The target is a phage tail assembly protein from Oligoflexus sp., or possibly one domain of it: MEIKLKWPFEHEGTRYESIKVPDYIQVGHRRIYAKSKDLEKEDAGITLCAALCEIPEAAFDRLSLDDFEKLTGAVRDLFNSAGQKKQKSQPKKETSRGS

The starting design is a 94-residue minibinder: GEIVVTFLDGQANIRFRGISPNDTIDADPKRREIIYRDPDTGEVDTLTVDDDNRLTVTYRKADGSETVEEAQLSEAELVTVEMNILWIYFMSNN

This is the structural model for those sequences.
């Protein structure tokens, strides 16, 4: 999924006009957890989002608030049931209360 | 409300079903733990991942009775559970 920036920017010679958010979590993303598990909430979120989008954290700081909100919304959708709603796939298994 | 873990396509995702306004969600990435509290029903759900990467969800009702669900996580399922815990931590109580 690609997020077009309302306010493009340049960081260390790279022009950022859009940011790619992965459509699914990959095994290689586990190192993000190792980097982030001991951070305070805000730093963990920045580290998580920057690493998922494969951009430097310092470049992440250049995002406008509008573009930051769009990006975090897309990351939220990656981690919640919204992406699963679009596929309508049956779960292999799920935990349940004895209902 | 309650914690639900959905296993699909080699991934495991943490969701919350039936969230009500007074519910609280506390995630701790260092402990690989989430505690969900529903004060209206008195239910407390605890999700943990142990050192052997076994996921456990304990559903404790107001009367003290418990139901426990367990799953051994594959590598891909572990990664997605860990990322979900981290995301919930970032989003909770901010």
């Amino acid at each position: 999924m690609e997020i077009k920036l309302k306010w493009p920017f340049e960081h260390e010679g790279t022009r950022y006009e859009s940011i790619k958010v992965p459509d699914y979590i990959q095994v290689g993303h586990r190192r993000i957890y190792a980097k982030s598990k001991d951070l305070e909430k805000e730093d963990a979120g920045i580290t998580l989002c920057a690493a998922l989008c494969e951009i430097p954290e310092a470049a992440f700081d250049r995002l406008s608030l509008d573009d930051f909100e769009k990006l975090t919304g897309a990351v939220r959708d990656l981690f919640n049931s919204a992406g699963q709603k679009k596929q309508k796939s049956q779960p292999k298994k799920e935990t349940s209360r004895g209902s | 409300g309650e914690i639900v873990v959905t296993f699909l396509d080699g991934q495991a995702n943490i969701r919350f079903r039936g969230i009500s306004p007074n519910d609280t969600i506390d995630a701790d990435p260092k402990r690989r733990e989430i505690i969900y509290r529903d004060p209206d029903t008195g239910e407390v759900d605890t999700l943990t991942v142990d050192d052997d990467n076994r996921l456990t969800v304990t559903y404790r009702k107001a009367d003290g009775s418990e139901t426990v669900e367990e799953a051994q996580l594959s590598e891909a399922e572990l990664v997605t559970v860990e990322m979900n815990i981290l995301w919930i931590y970032f989003m909770s109580n901010n």

The binder lays its helix against a helical face of the target. Binder M83, L86 and W87 meet a largely hydrophobic patch that includes target I32, Y33, L48, L52, V75 and F79, while binder E82 forms a salt bridge with target R30. The binder's strands also touch the target's C-terminal tail. All structures and effects described here are computed, and none has been confirmed by experiment. Each candidate is compared with the working design, the best so far, which is initially the starting design.

The first candidate is L8V/N93S. Binder L8, on the first strand, grazes target Q90, P91 and K92, and loop residue N93 grazes target K41. Predicted binding is essentially unchanged, and neither replacement is kept. V8 now rests against target K85 and S93 against target K41, but these peripheral contacts apparently add little.

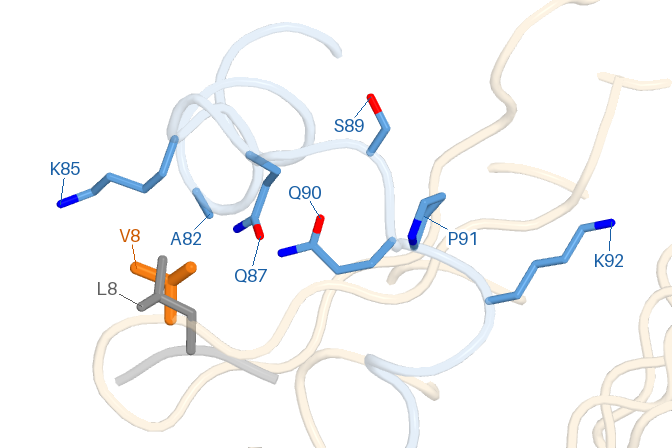
L8V near target K85, Q90, P91 and K92, with the old side chain in gray, the new one in orange and target residues in blue. Dashes in these pictures mark polar contacts in a single prediction; some don't hold up in repeat predictions, and the text doesn't count them.

L8E puts a negative charge in place of the same leucine beside the target's tail. Again the prediction hardly moves, so L8 stays. E8 hydrogen-bonds to the backbone of target K86, and binder E77 gains a salt bridge with target K93. Polar bonds to an exposed, probably mobile segment may barely repay the cost of displacing water.

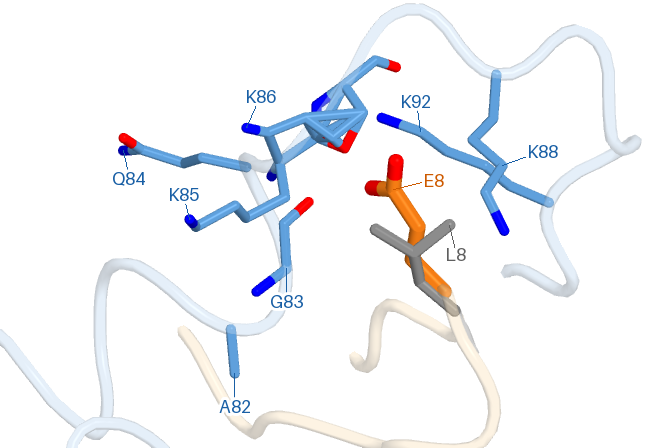
L8E with target K85, K86, K88 and K92.

N53G/Y59F alters the sixth strand. Binder N53 has no lasting contact with the target, whereas Y59 hydrogen-bonds to target T95 and lies against S96. The pair is predicted to strengthen binding and enters the working design. Neither new residue holds a steady contact. Elsewhere, binder D51 gains a backbone hydrogen bond to target R30, binder V79 reaches target I25, and binder M83 trades target L48 and L52 for Y33. The tyrosine's hydrogen bond seems dispensable, but neither replacement can be credited alone.

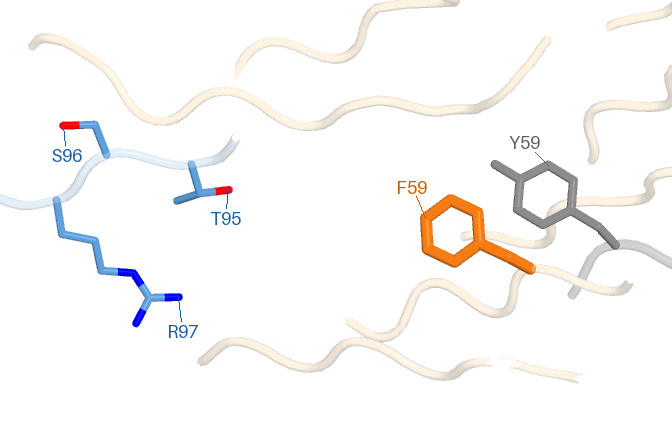
Y59F beside target T95, S96 and R97.

L86M changes a helix residue nestled among target I32, Y33, S36 and L48. It is predicted to weaken binding sharply and is discarded. M86 keeps target Y33 and S36 and reaches K37, but loses I32 and L48, while binder I85 comes away from target Y33. Although both side chains are hydrophobic, branched leucine probably fits this recess in a way that the longer, more flexible methionine cannot.

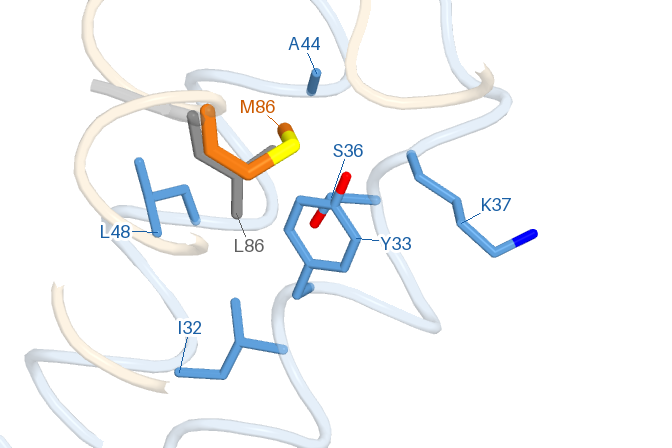
L86M among target I32, Y33, S36, K37 and L48.

I14Y/E82W introduces two aromatic residues. Binder I14, on the second strand, makes no regular target contact; E82 lies against target R30 and Y33 and pairs with the arginine's charge. Predicted binding falls steeply, and the candidate is dropped. The complex cannot be modelled with confidence, so its contacts are unknown. Tryptophan cannot form the salt bridge and may crowd the site, though the tyrosine could also disturb the binder's fold.

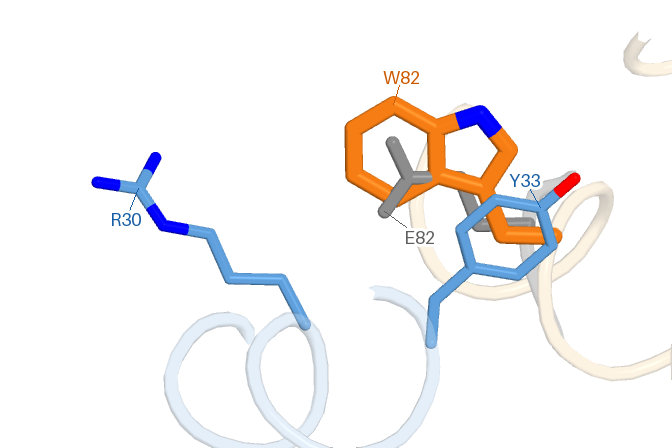
E82W with target R30 and Y33.

P29G replaces a loop proline that leans on target Y33 and K37 and hydrogen-bonds to Y33 through its backbone. The prediction is for weaker binding, so proline remains. G29 preserves the hydrogen bond but loses the packing, and a new contact between binder V4 and target E94 does not compensate. The ring likely supplies both contact surface and loop rigidity.

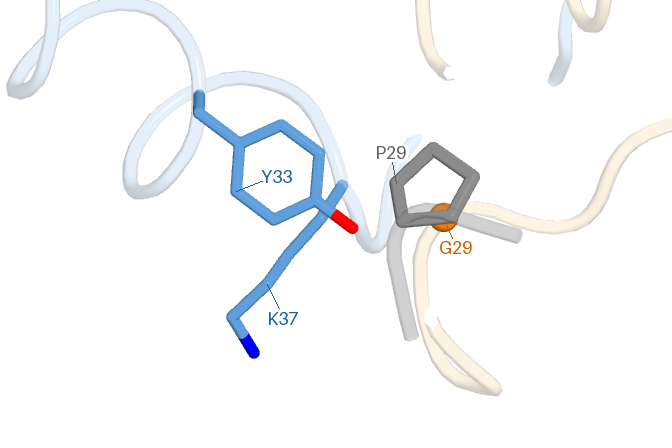
P29G next to target Y33 and K37.

A76S/V79A lies in the early part of the binder's helix, where A76 brushes target V27 and V79 touches target I25, H29 and R30. Together the replacements are predicted to strengthen binding, and both are carried forward. S76 still only brushes target V27, and A79 retains just R30. Binder Q11 gains a hydrogen bond to the backbone of target I25 and binder R17 a salt bridge with target E94, although binder D51 loses its bond to target R30 and binder K61 nears the like-charged target R97. A smaller residue at 79 may let the binder settle differently, but its effect cannot be separated from that of A76S.

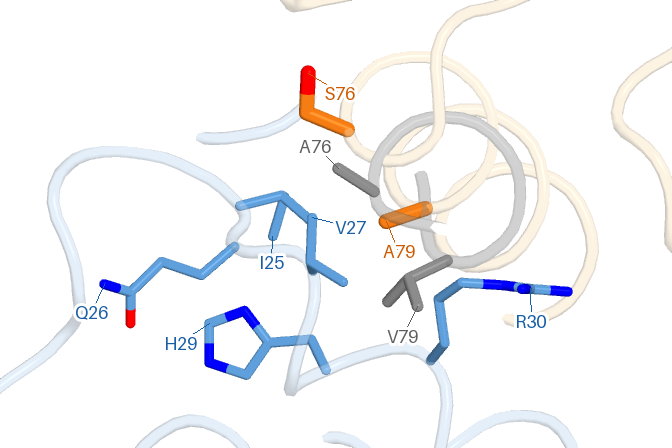
V79A and A76S facing target I25, V27, H29 and R30.

Next comes F59D/L86Y. In the working design, binder F59 now lies along target T95, S96 and R97, and L86 occupies its recess among target I32, Y33, S36 and L48. Binding is predicted to weaken greatly, and both replacements are rejected. No reliable arrangement of the complex emerges. A tyrosine too bulky for the recess would agree with the L86M result, but a charged aspartate on the strand may contribute as well.

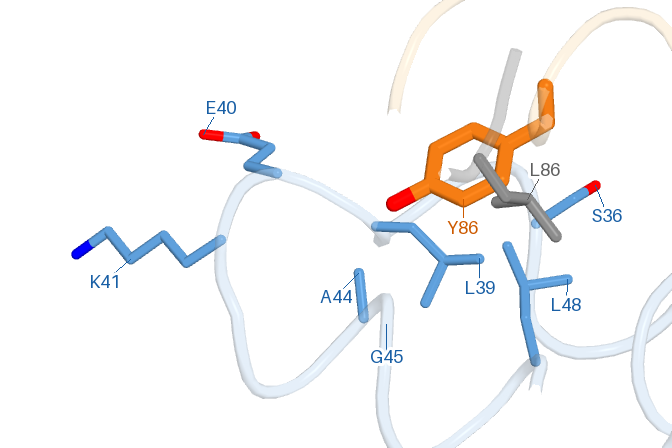
L86Y with target S36, L39, A44 and L48.

F90T shrinks a residue at the end of the binder's helix that rests on target E42 and G45. Stronger binding is predicted, and T90 joins the working design. Threonine sits against target A44 and G45, binder M83 returns from target Y33 to L48 and L52, and binder R15 meets target G83. Hydrogen bonds from binder V5 to target T95 and from binder S92 to target K41 disappear. Alanine and glycine offer a rather flat surface, which a short side chain can probably approach more closely than a ring can.

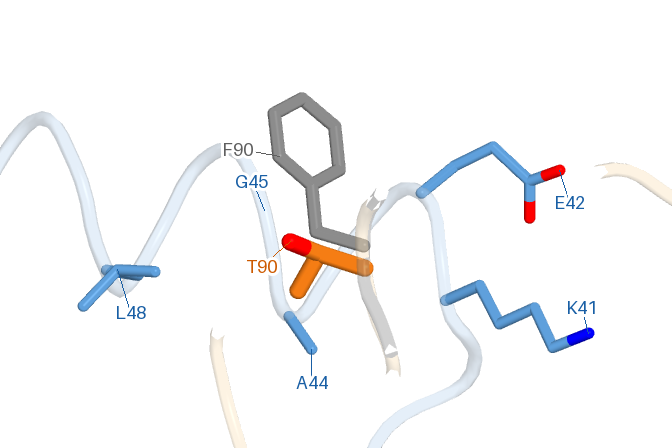
F90T beside target E42, A44 and G45.

T80S removes a methyl group from a helix residue touching target I25. This is predicted to strengthen binding, and the serine is kept. S80 still touches target I25, while contacts of binder R15 with target G83 and binder E69 with target T95 lapse. These changes do not explain the gain.

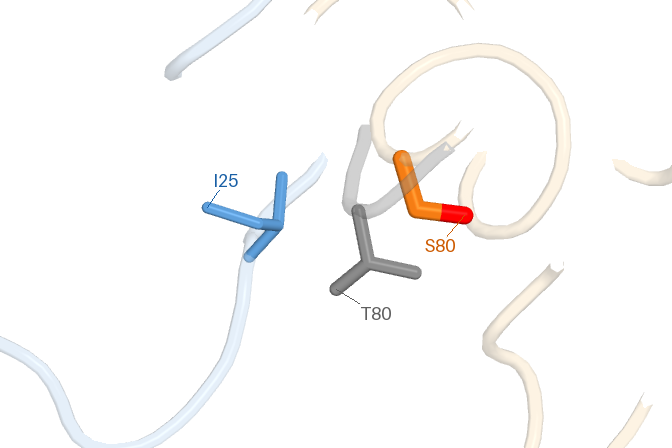
T80S against target I25.

Y89R replaces a helix tyrosine that spreads over target E40, K41 and A44 and hydrogen-bonds to the backbone of target L39. Predicted binding weakens, and the tyrosine is retained. R89 bonds to the backbone of both target S36 and L39 but gives up the packing, and binder M83 slips from target L48 and L52 toward Y33. The ring's broad surface appears to be worth more than the added hydrogen bonding.

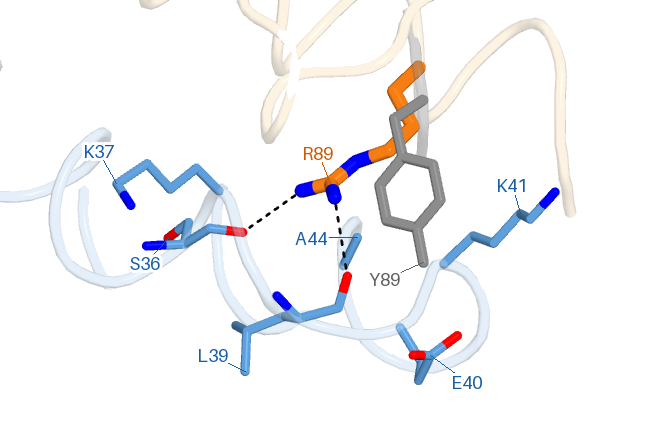
Y89R with target S36, L39, E40, K41 and A44.

V5S makes a first-strand residue polar where it only skims target T95, S96 and R97. The replacement is predicted to weaken binding and is set aside. S5 has no persistent target contact, and the binder shifts: its Q11 and S80 lose target I25, while its R32, D51 and L86 gain contacts with target Y33, R30 and I32, respectively. Valine suits a β-strand better than serine does, so the effect may pass through the binder's own structure.

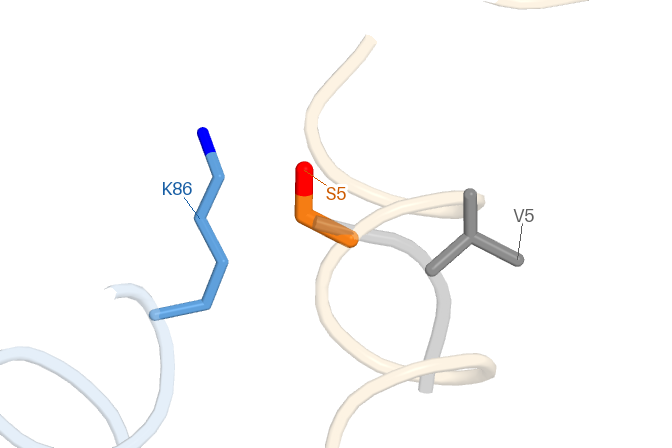
V5S with target K86, the earlier binder superimposed on the new pose.

I85L exchanges one isomer for another at a helix position touching target Y33. Predicted binding stays about level, and I85 remains. Leucine touches the same tyrosine, suggesting that either shape serves. Binder M83 again leaves target L48 and L52 for Y33, so that movement alone need not signal a penalty.

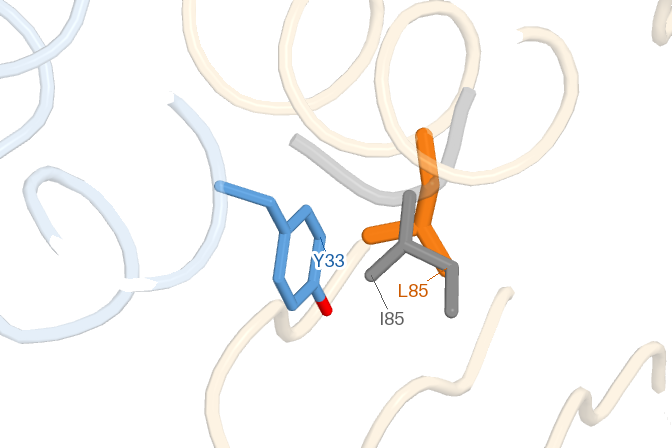
I85L against target Y33.

L8A/D51N changes two marginal contacts, binder L8 with target Q84 and binder loop residue D51 with target R30. No appreciable change in binding is predicted, and the working design stands. Although the binder shifts, A8 merely grazes target G83 and N51 still grazes target R30. Position 8 has now tolerated valine, glutamate and alanine, as befits a site on the rim.

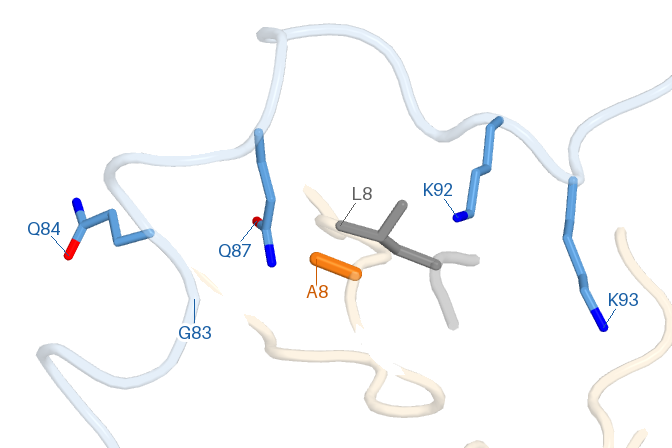
L8A near target G83, Q84 and Q87.

R32F/E75F removes two charges. Binder R32, on the fourth strand, sits near the like-charged target R30, and helix residue E75 lies against target V27. The pair is predicted to weaken binding severely and is not adopted. F32 packs against target Y33, F75 keeps target V27, and binder M83 moves as it did with I85L. Relieving a repulsion and adding hydrophobic contact sound favorable, so the contacts leave this loss unexplained, and either replacement could be responsible.

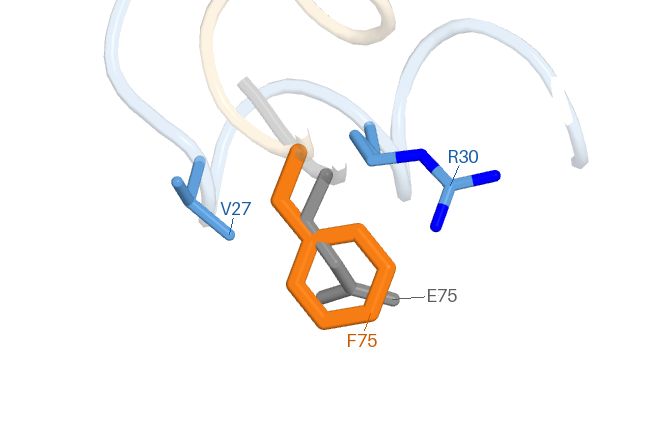
E75F with target V27 and R30.

N13L places a hydrophobic residue on the second strand, where asparagine lightly touches target A82. Weaker binding is predicted, so N13 stays. L13 makes only a glancing contact with target G83. It may be left exposed with no pocket to fill, though the contacts offer no clear cause.

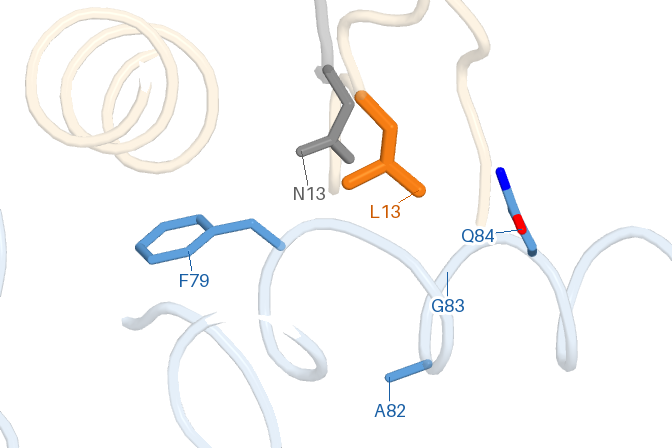
N13L near target F79, A82, G83 and Q84.

E69R/E82D reverses one charge and shortens the side chain bearing another. Binder E69, on the seventh strand, skims target R97 and G98, while E82 holds target R30 and Y33. Predicted binding drops markedly, and the pair is discarded. R69 touches target T95 and bonds to the backbone of S96 and R97, and binder G1 and E2 also engage target R97. D82 keeps target Y33 but loses R30 and the salt bridge, and binder I85 loses target Y33. Aspartate is probably too short to reach the arginine. This fits the E82W candidate, although neither isolates position 82.

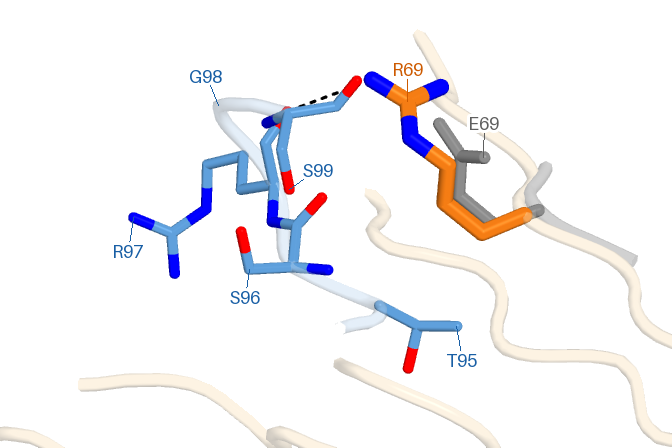
E69R with target T95, S96, R97 and G98, the earlier binder superimposed on the new pose.

The best design overall carries N53G/Y59F/A76S/V79A/T80S/F90T. It has a confidently modelled interface and is predicted to bind much more strongly than the starting design: GEIVVTFLDGQANIRFRGISPNDTIDADPKRREIIYRDPDTGEVDTLTVDDDGRLTVTFRKADGSETVEEAQLSESELASVEMNILWIYTMSNN

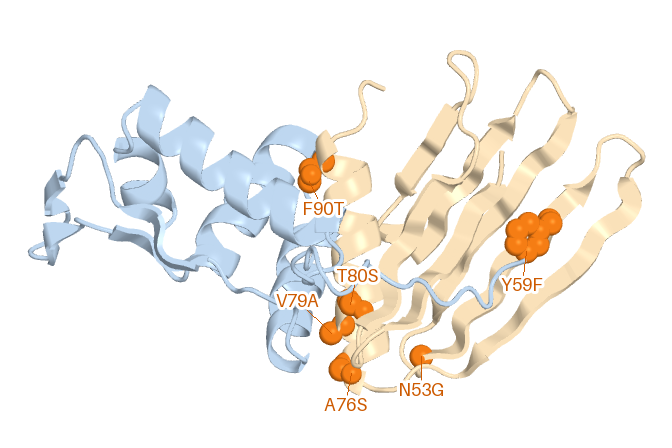
The final complex, with the target in pale blue, the binder in pale orange and side chains that differ from the start as orange spheres.

For this target, the predictions favor a helix with well-fitted hydrophobic residues at its center. Binder L86 needs leucine's shape against target Y33, S36 and L48. Binder M83 and W87 cover the patch around target L48 and F79 in the final model, though neither was varied. Around this center, the predictions favor tyrosine at binder position 89 over target E40, K41 and A44, proline at 29 against target Y33 and K37, and probably glutamate at 82 to reach target R30. Small side chains are preferred on the flanks: threonine at 90 facing target A44 and G45, serine at 80 facing target I25, and alanine at 79 paired with serine at 76.

Binder position 8 is permissive and 85 accepts leucine or isoleucine, whereas V5 and N13 are best left in place despite their faint contacts. The predictions argue against longer or bulkier residues at 86, against giving up the salt bridge at 82, and against phenylalanines at 32 and 75 together. They also give little reason to trade close packing for extra hydrogen bonds, or to pursue new polar contacts with the target's tail.